The target was the Pectate lyase superfamily protein domain-containing protein from Asparagus officinalis.

Target sequence: MDPSKFLILSILTLLTHNCSCQSVPSHNEEGHRVVSVDDHFAKGDGATDDSKAFKKAWKETCSSSVSAVLVVPKRRRYLLEQLNFTGPCKSPVTFLIKGTLAAPLNRSEWNDKNRRLWIVFDSVRNLVVKGGGTINGNGHIWWQNSCKRNKTLPCIGAPTALTFVSCNYLRVKNLRIKDSQQFHVVVKDSREVKLSKLFIHAPEKSPNTDGIHLDHASNVVIRNCEIRTGDDCISIWTGSKNVRVHKIFCRNLETWMDPFVTQ

Starting nanobody (both chains are numbered sequentially, with no antibody scheme): QVKLEESGGGLVQAGGSLRLSCAASGSISSETDIGWFRQAPGKEREFVADIFLLIGYKYYADSVKGRFTIYRDNYKNTVYLQMNSLKPEDTAVYYCNADDADVWKQYWGQGTQVTVSS

Structure prediction before any mutation:
Amino acid sequence: MDPSKFLILSILTLLTHNCSCQSVPSHNEEGHRVVSVDDHFAKGDGATDDSKAFKKAWKETCSSSVSAVLVVPKRRRYLLEQLNFTGPCKSPVTFLIKGTLAAPLNRSEWNDKNRRLWIVFDSVRNLVVKGGGTINGNGHIWWQNSCKRNKTLPCIGAPTALTFVSCNYLRVKNLRIKDSQQFHVVVKDSREVKLSKLFIHAPEKSPNTDGIHLDHASNVVIRNCEIRTGDDCISIWTGSKNVRVHKIFCRNLETWMDPFVTQ
Amino acid sequence: QVKLEESGGGLVQAGGSLRLSCAASGSISSETDIGWFRQAPGKEREFVADIFLLIGYKYYADSVKGRFTIYRDNYKNTVYLQMNSLKPEDTAVYYCNADDADVWKQYWGQGTQVTVSS
Repeated sequence: MDPSKFLILSILTLLTHNCSCQSVPSHNEEGHRVVSVDDHFAKGDGATDDSKAFKKAWKETCSSSVSAVLVVPKRRRYLLEQLNFTGPCKSPVTFLIKGTLAAPLNRSEWNDKNRRLWIVFDSVRNLVVKGGGTINGNGHIWWQNSCKRNKTLPCIGAPTALTFVSCNYLRVKNLRIKDSQQFHVVVKDSREVKLSKLFIHAPEKSPNTDGIHLDHASNVVIRNCEIRTGDDCISIWTGSKNVRVHKIFCRNLETWMDPFVTQ
Repeated sequence: QVKLEESGGGLVQAGGSLRLSCAASGSISSETDIGWFRQAPGKEREFVADIFLLIGYKYYADSVKGRFTIYRDNYKNTVYLQMNSLKPEDTAVYYCNADDADVWKQYWGQGTQVTVSS
């Protein structure tokens, strides 16, 4: 059995300078701002394009003068086209995904200019993304037509499901990220990053469904994740530094993994 | 281990009020939704209301919005459901639910009967 993939780690003191409130403050509404995508008329029915509602909710959240939480409500399914959540924000933001974000089911809903990235967070400092919800790339429509799978098909890249670019002091935790079109999570040009308690799943035979890619990312901790996809669990590219990987379950590992990652 | 204990159910006339309580014991993280589901005879269990403890975010089913209020005791892990303007259609067993995203687990209470007579 091959050894598990272990990444080169440096011991660094991890500092968390932003705080997601652990409890409701005594001034609940004045201690943080809560914005729901449903307050901006998202339908949450899995069929209506909710992208405009999400853009409006983001604008309100990112412009808040106090720490703010953008809520994606539980038990609802939001169809989103390619979407950028761009900073800088005025205060720390928590993107609270309790429901499901779903990618389009038809490749014709993607055009040549936007088909490389689905959900992007760009230049958002002190961002927290969590909530126990699901990000569903609906990747099967891309896998069926992959040239890696069928040599007669054109080699056209599929979108990465979730990308963080220039997001310093980033925390991503407690999410199910499934069936990405290509890569599940990419962290690029970012420092002070914590990824934890992520369930990243795609079929074993899905092409190019890498779990986590780091590209020019520094001071990164990845821990307590379960990654069962059709390609690499964690890939660290040139320019990334001081990456610690701990308690990761990877499909097809020939070594043990810490059983912290359970359903 | 989390344990949920419901109380406050009973028989009430239409238009009346009841308050349900759910006391949670054990390790409850702030990243927990605590709330209520109900199940009428012959029907599937349906969501009623919950509160996300970390930020106090409240969510209601359309069928109870404006009549029911969920809230939390600031001094203990107890969540209340104030049910006003009760209708016979509200008759069901009401179950407390805690959904802890931090550990990926759900917990259920034993249920309390609410009966609304016409």

All structures and binding effects described here are computed predictions, and none was measured.

## Variant 1: D33E

D33, in the binder's CDR1, formed salt bridges with the target's K74 and K98. D33E was predicted to destabilize the complex severely, and the variant could not be placed on the target with confidence. Glutamate keeps the charge but is one methylene longer, so this site may depend on the exact reach of the carboxylate. D33 was kept.

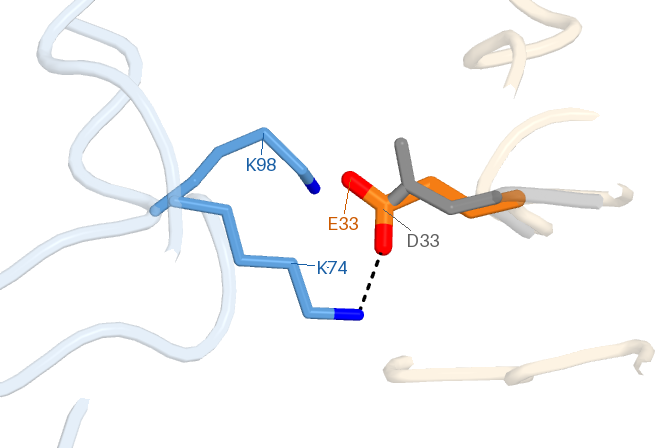
D33E beside target K74 and K98, with the old side chain in gray, the new one in orange and target residues in blue, as in all close-ups. The close-ups each come from a single predicted structure, whose polar contacts are dashed; the text counts only contacts that most of the models share.

## Variant 2: D99N

In CDR3, D99 also paired with target K74. With D99N, the modelled interaction got weaker. Asparagine found no stable partner, and the binder moved: its D50 took up K74, E31 hydrogen-bonded to target N174, and Y59 met target R75. Since asparagine is close to aspartate in size, the missing charge was the likely cause. D99 stayed.

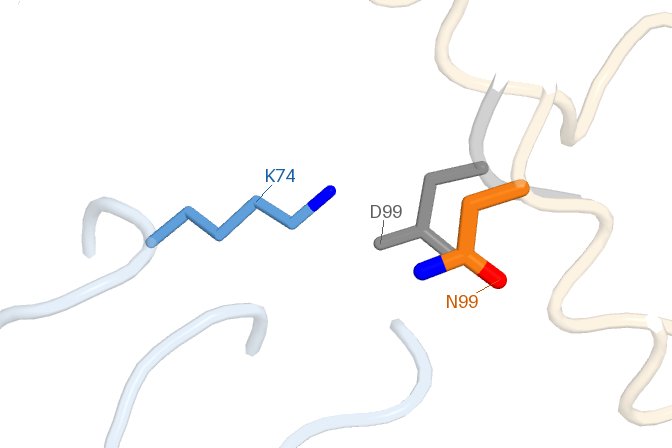
D99N shown with target K74.

## Variant 3: L54P

L54, in CDR2, only grazed target K130. L54P was predicted to stabilize the complex and became the best design so far. The binder settled differently, with proline just brushing target N28 and E30. Such faint contacts do not explain the gain, though proline's restricted backbone may have helped shape the loop.

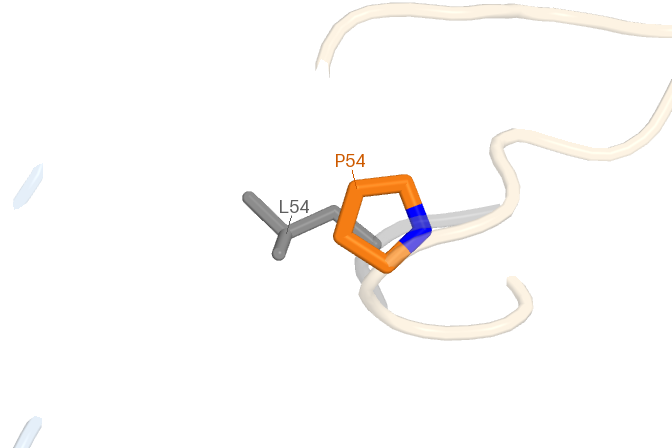
L54P, with the old binder laid onto the new pose and no target residue near enough to draw.

## Variant 4: I55L

The next CDR2 residue, I55, rested against V34 and V69 on the target's strands. The modelled interaction weakened with I55L, which was dropped. In an altered pose, leucine kept V69 but lost V34. Both side chains are hydrophobic and equal in size, suggesting that this patch is sensitive to shape.

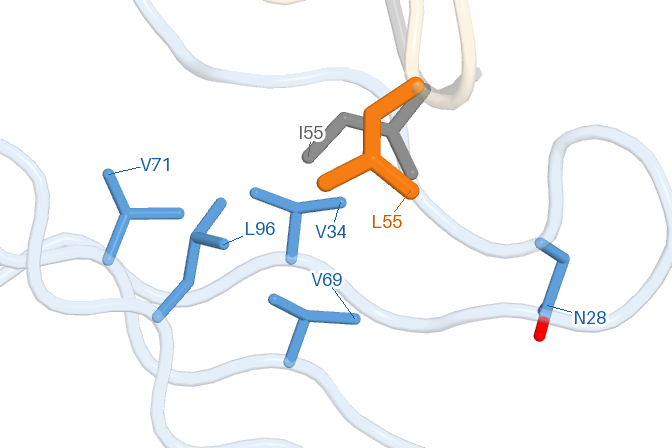
I55L among target N28, V34, V69, V71 and L96.

## Variant 5: E31I

E31 of CDR1 lay along target K130 and formed a salt bridge with it. E31I was predicted to destabilize the complex greatly, leaving no reliable binding geometry to inspect. Isoleucine could in principle lie against a lysine's carbon chain, but it cannot pair with the charged tip, which was probably what mattered. E31 was retained.

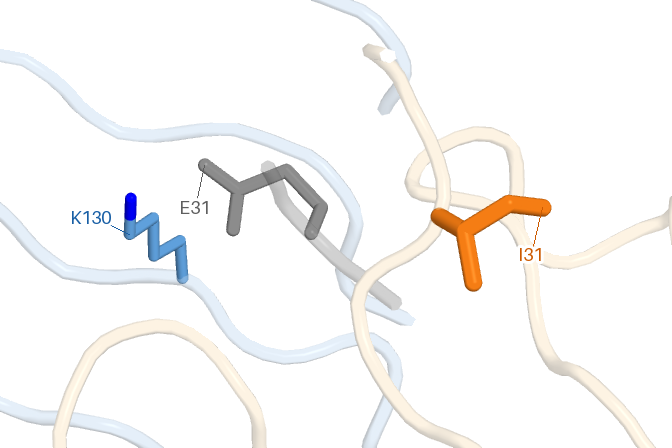
E31I near target K130, with the variant laid onto the earlier design's pose.

## Variant 6: D102W

D102, in CDR3, held target K197 through a salt bridge and a backbone hydrogen bond. D102W made the modelled interaction weaker and was not carried forward. Tryptophan kept the backbone bond and spread over target K173, N174 and K197, but the salt bridge was gone. As the binder moved, its W104 also lost target G132 and L175. The added surface apparently could not repay the lost charge and the disturbed neighbor.

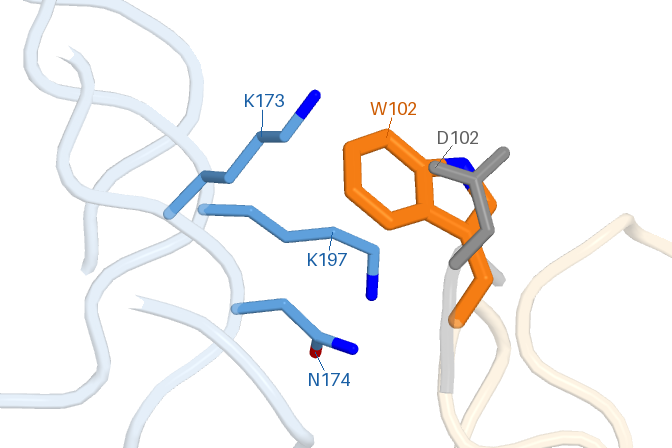
D102W with target K173, N174 and K197.

## Variant 7: I55V

In the best design so far, I55 still contacted target V34 and V69. I55V was predicted to destabilize the complex. The binder repositioned, and the shorter side chain left both valines for target H32. Valine shares isoleucine's branching near the backbone, while leucine shares its size. As neither matched it, the site seemed to need both features, and I55 stayed.

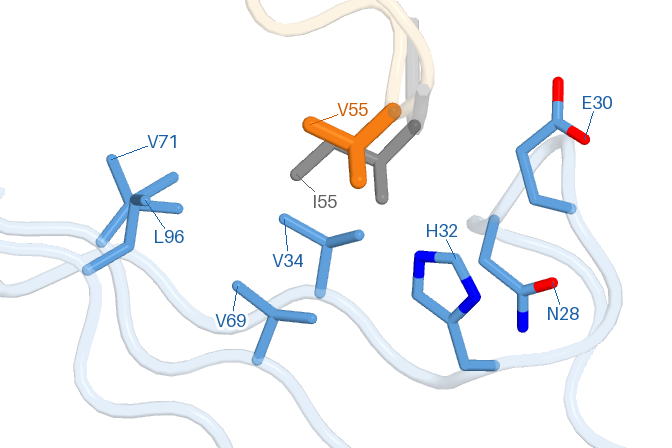
I55V amid target N28, E30, H32, V34, V69, V71 and L96.

## Variant 8: A101V

A101 of CDR3 made a backbone hydrogen bond to target N174. With A101V, the modelled interaction got stronger, and the substitution joined L54P in the best design so far. In the adjusted pose, valine preserved the hydrogen bond and nestled against target G132 and N174. Glycine has no side chain, so it probably left room that valine could fill better than alanine.

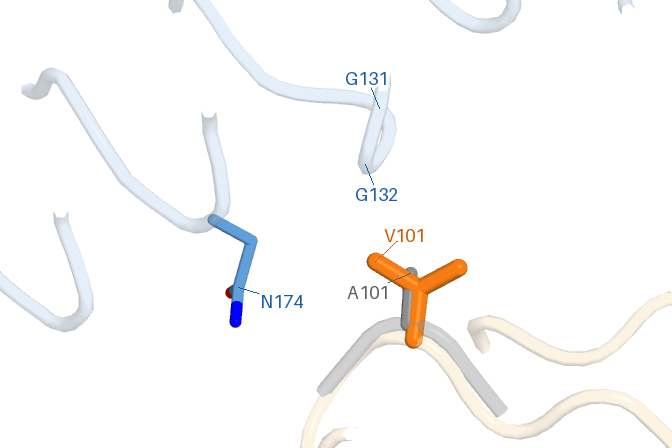
A101V next to target G131, G132 and N174.

## Variant 9: F52L

The ring of F52, in CDR2, lay against target L96 and K98. F52L left the predicted stability essentially unchanged, so F52 was kept. Leucine retained K98 but lost L96, while a change in pose gave binder D50 a salt bridge with target K74. That bridge may have offset the lost packing, or the aromatic ring may simply have been dispensable.

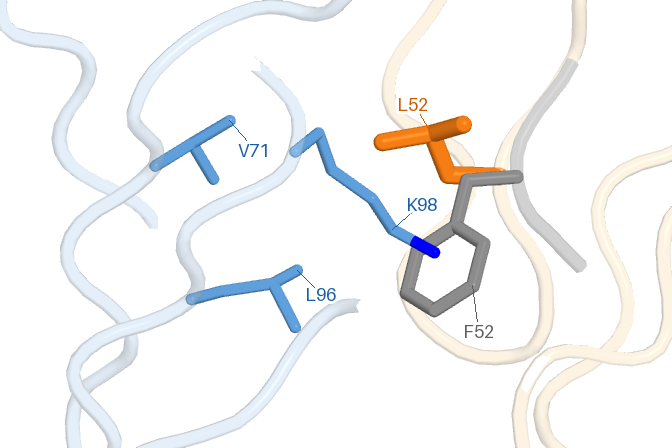
F52L with target V71, L96 and K98.

## Variant 10: Y57F

Y57, also in CDR2, sat against target S36 and V71 and hydrogen-bonded to S36. The modelled interaction got weaker with Y57F. After some repositioning, phenylalanine still touched both residues and reached target V34 as well, but the hydrogen bond was lost. The hydroxyl therefore appeared to be worth more than the extra nonpolar contact, and Y57 remained.

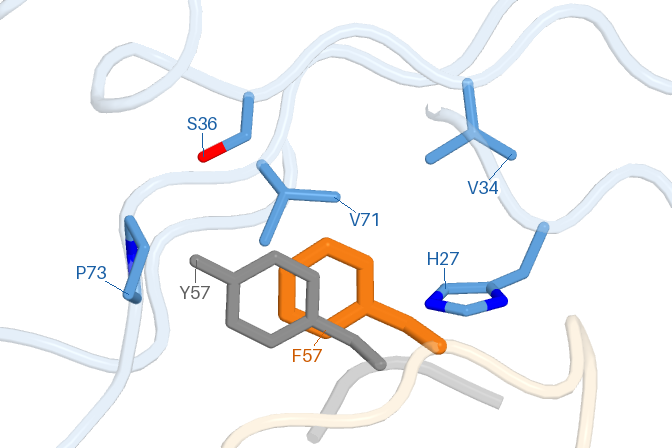
Y57F shown with target H27, V34, S36, V71 and P73.

## Variant 11: P54E

P54, the proline introduced into CDR2, now made only a glancing contact with target E30. P54E was predicted to stabilize the complex and, with A101V retained, gave the new best design so far. Glutamate formed a salt bridge with target K130, and the resulting pose let binder E31 and D102 each pair with target K173. A nearly idle position had gained a charged partner, which likely helped seat the other acidic residues too.

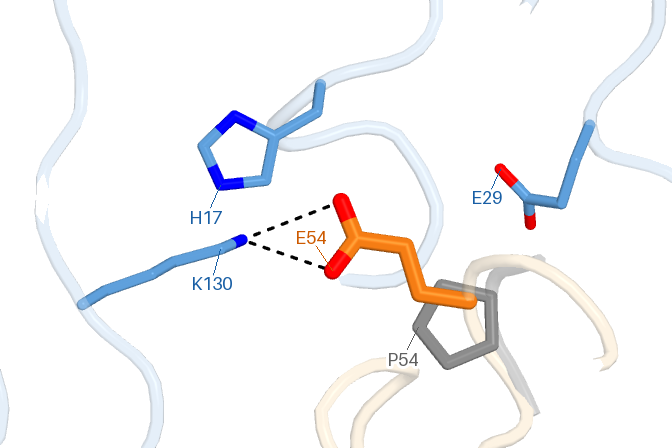
P54E with target H17, E29 and K130, the old binder being laid onto the new pose.

## Variant 12: E54F

E54 was now paired with target K130. E54F weakened the modelled interaction, so glutamate stayed. The ring only skimmed target H32 and K130, and the binder's movement cost E31 its bridge to target K173 and V101 its packing against target G131 and N174. Leucine, proline and phenylalanine had all found little to touch here, suggesting that this position offered a charge partner rather than a hydrophobic pocket.

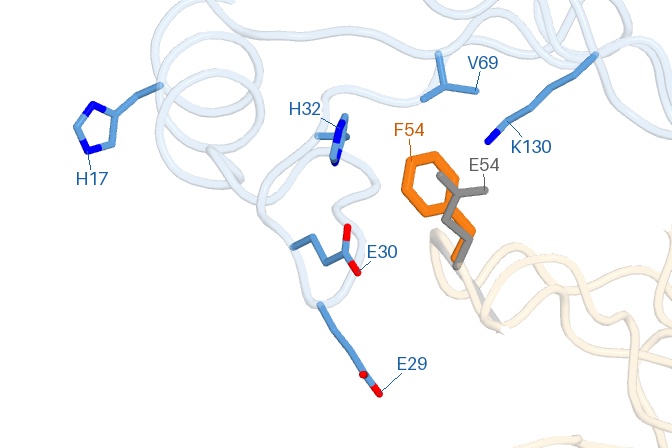
E54F among target H17, E29, E30, H32, V69 and K130.

## Variant 13: E31D

At this stage, binder E31 lay along target K130 and formed salt bridges with both K130 and K173. With E31D, the modelled interaction was about as strong as before, and E31 was kept. Aspartate maintained both bridges in a shifted pose, although it no longer lay along K130 and binder F52 lost target K98. Set beside E31I, this implied that charge mattered more than length here, unlike at position 33.

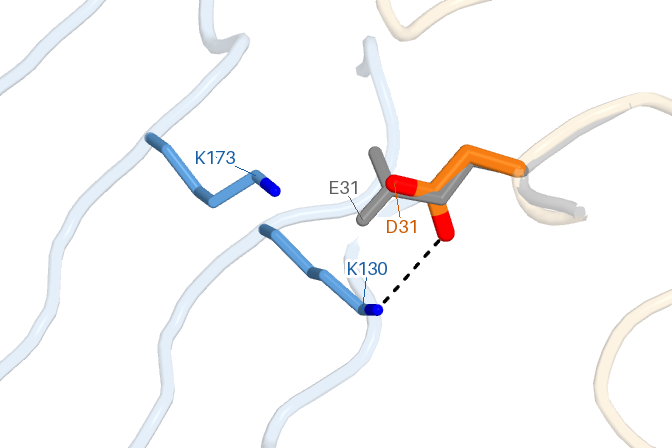
E31D with target K130 and K173, after laying the old binder onto the new pose.

## Variant 14: D99K

Binder D99 still formed its salt bridge with target K74. D99K was predicted to destabilize the complex sharply and was discarded. The new lysine touched target F260 but sat near the like-charged R75. In the rearranged interface, binder Y59 contacted target K74 and hydrogen-bonded to its backbone, while D50 lost its bridge to R75. Reversing the charge probably added repulsion to the loss of attraction already seen with asparagine.

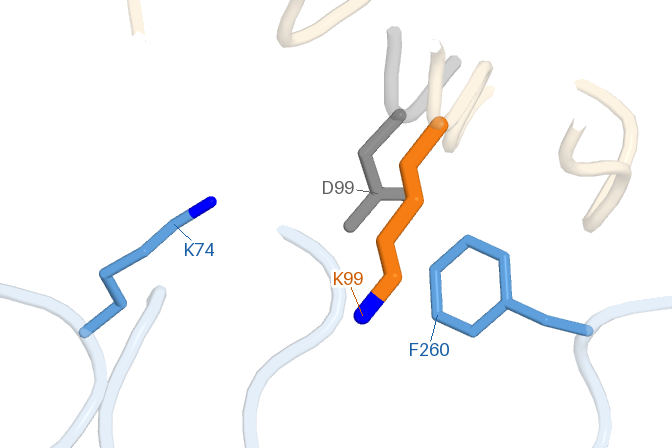
D99K shown with target K74 and F260.

## Variant 15: D99F

D99F put an aromatic ring in place of the same aspartate that paired with target K74. The modelled interaction got weaker, and D99 was again retained. Phenylalanine hardly reached K74. The binder moved so that its E31 and W104 hydrogen-bonded to target N174 and its F37 met R75, but V101 lost its backbone bond to N174 and D102 its bridge to K173. Polar, basic and aromatic replacements had all fallen short, pointing to a need for negative charge.

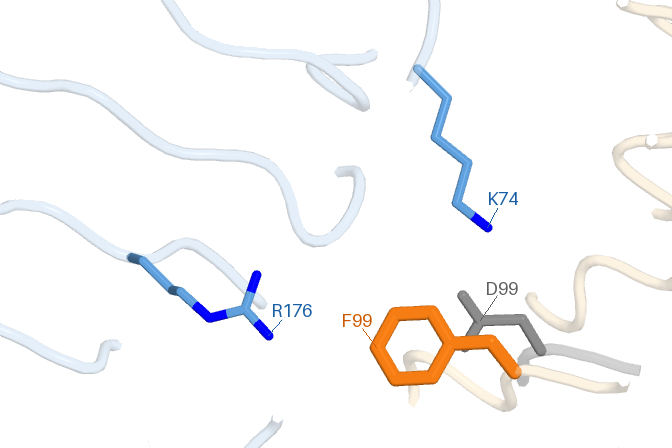
D99F with target K74 and R176.

## Variant 16: F52W

Binder F52 rested on target L96 and K98. F52W was predicted to leave the stability of the complex about the same and was not adopted. Tryptophan kept both contacts and extended to target V71, while binder Y57 traded V71 for V34. The larger ring seemed mainly to redistribute packing. Together with F52L, this suggested that the site accepts hydrophobic side chains of different sizes.

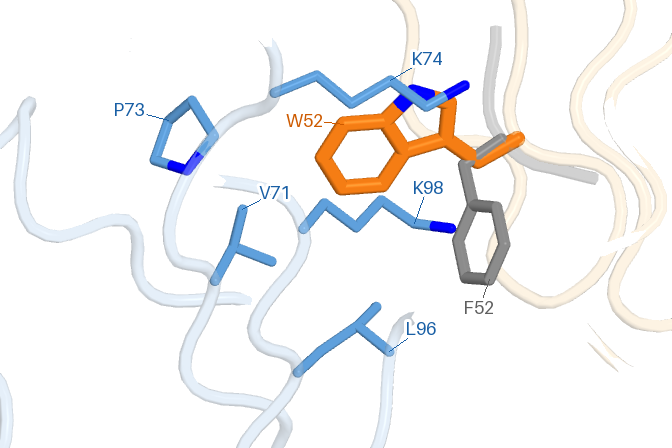
F52W among target V71, P73, K74, L96 and K98.

## What the predictions favor

The best design overall came from variant 11 and carried L54E + A101V relative to the start, with position 54 having passed through proline. Its interface was modelled with confidence, and the predicted interaction was much stronger than that of the starting nanobody.

Final sequence: QVKLEESGGGLVQAGGSLRLSCAASGSISSETDIGWFRQAPGKEREFVADIFLEIGYKYYADSVKGRFTIYRDNYKNTVYLQMNSLKPEDTAVYYCNADDVDVWKQYWGQGTQVTVSS

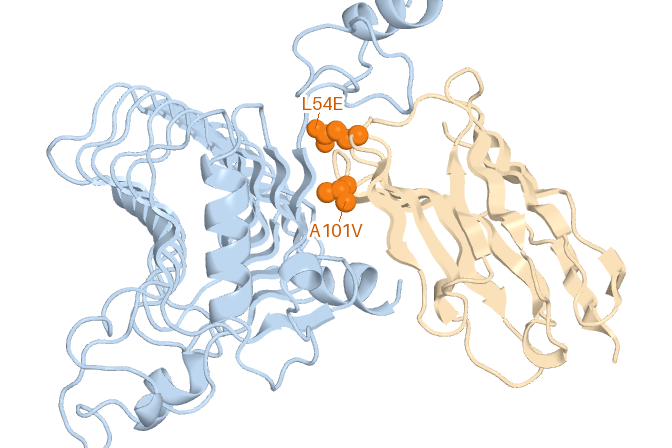
The whole final complex, with the target in pale blue, the binder in pale orange and the side chains that differ from the start as orange spheres.

Above all, the predictions favored acidic binder residues facing the target's lysines. D33 paired with K74 and K98, D99 with K74, E31 with K130 and K173, E54 with K130, and D102 with K173 and K197. Position 31 accepted either acid, whereas position 33 favored the shorter aspartate.

Between these charges, the models favored well-fitted packing: isoleucine at 55 against target V34 and V69, tyrosine at 57 against S36 and V71, and valine at 101 against G131, G132 and N174. Position 52, over target L96 and K98, tolerated leucine, phenylalanine or tryptophan. Other binder contacts were never varied, so their preferences remain unknown: F47 and D50 with target R75, Y59 with R76, and W104 across G132, N174, L175, R176 and F199.

The predictions argued against replacing the interface acids with uncharged residues, even large ones that add contact, and especially against a positive charge at 99. They also disfavored several changes that look conservative: lengthening D33, reshaping or shortening I55, and removing the hydroxyl of Y57.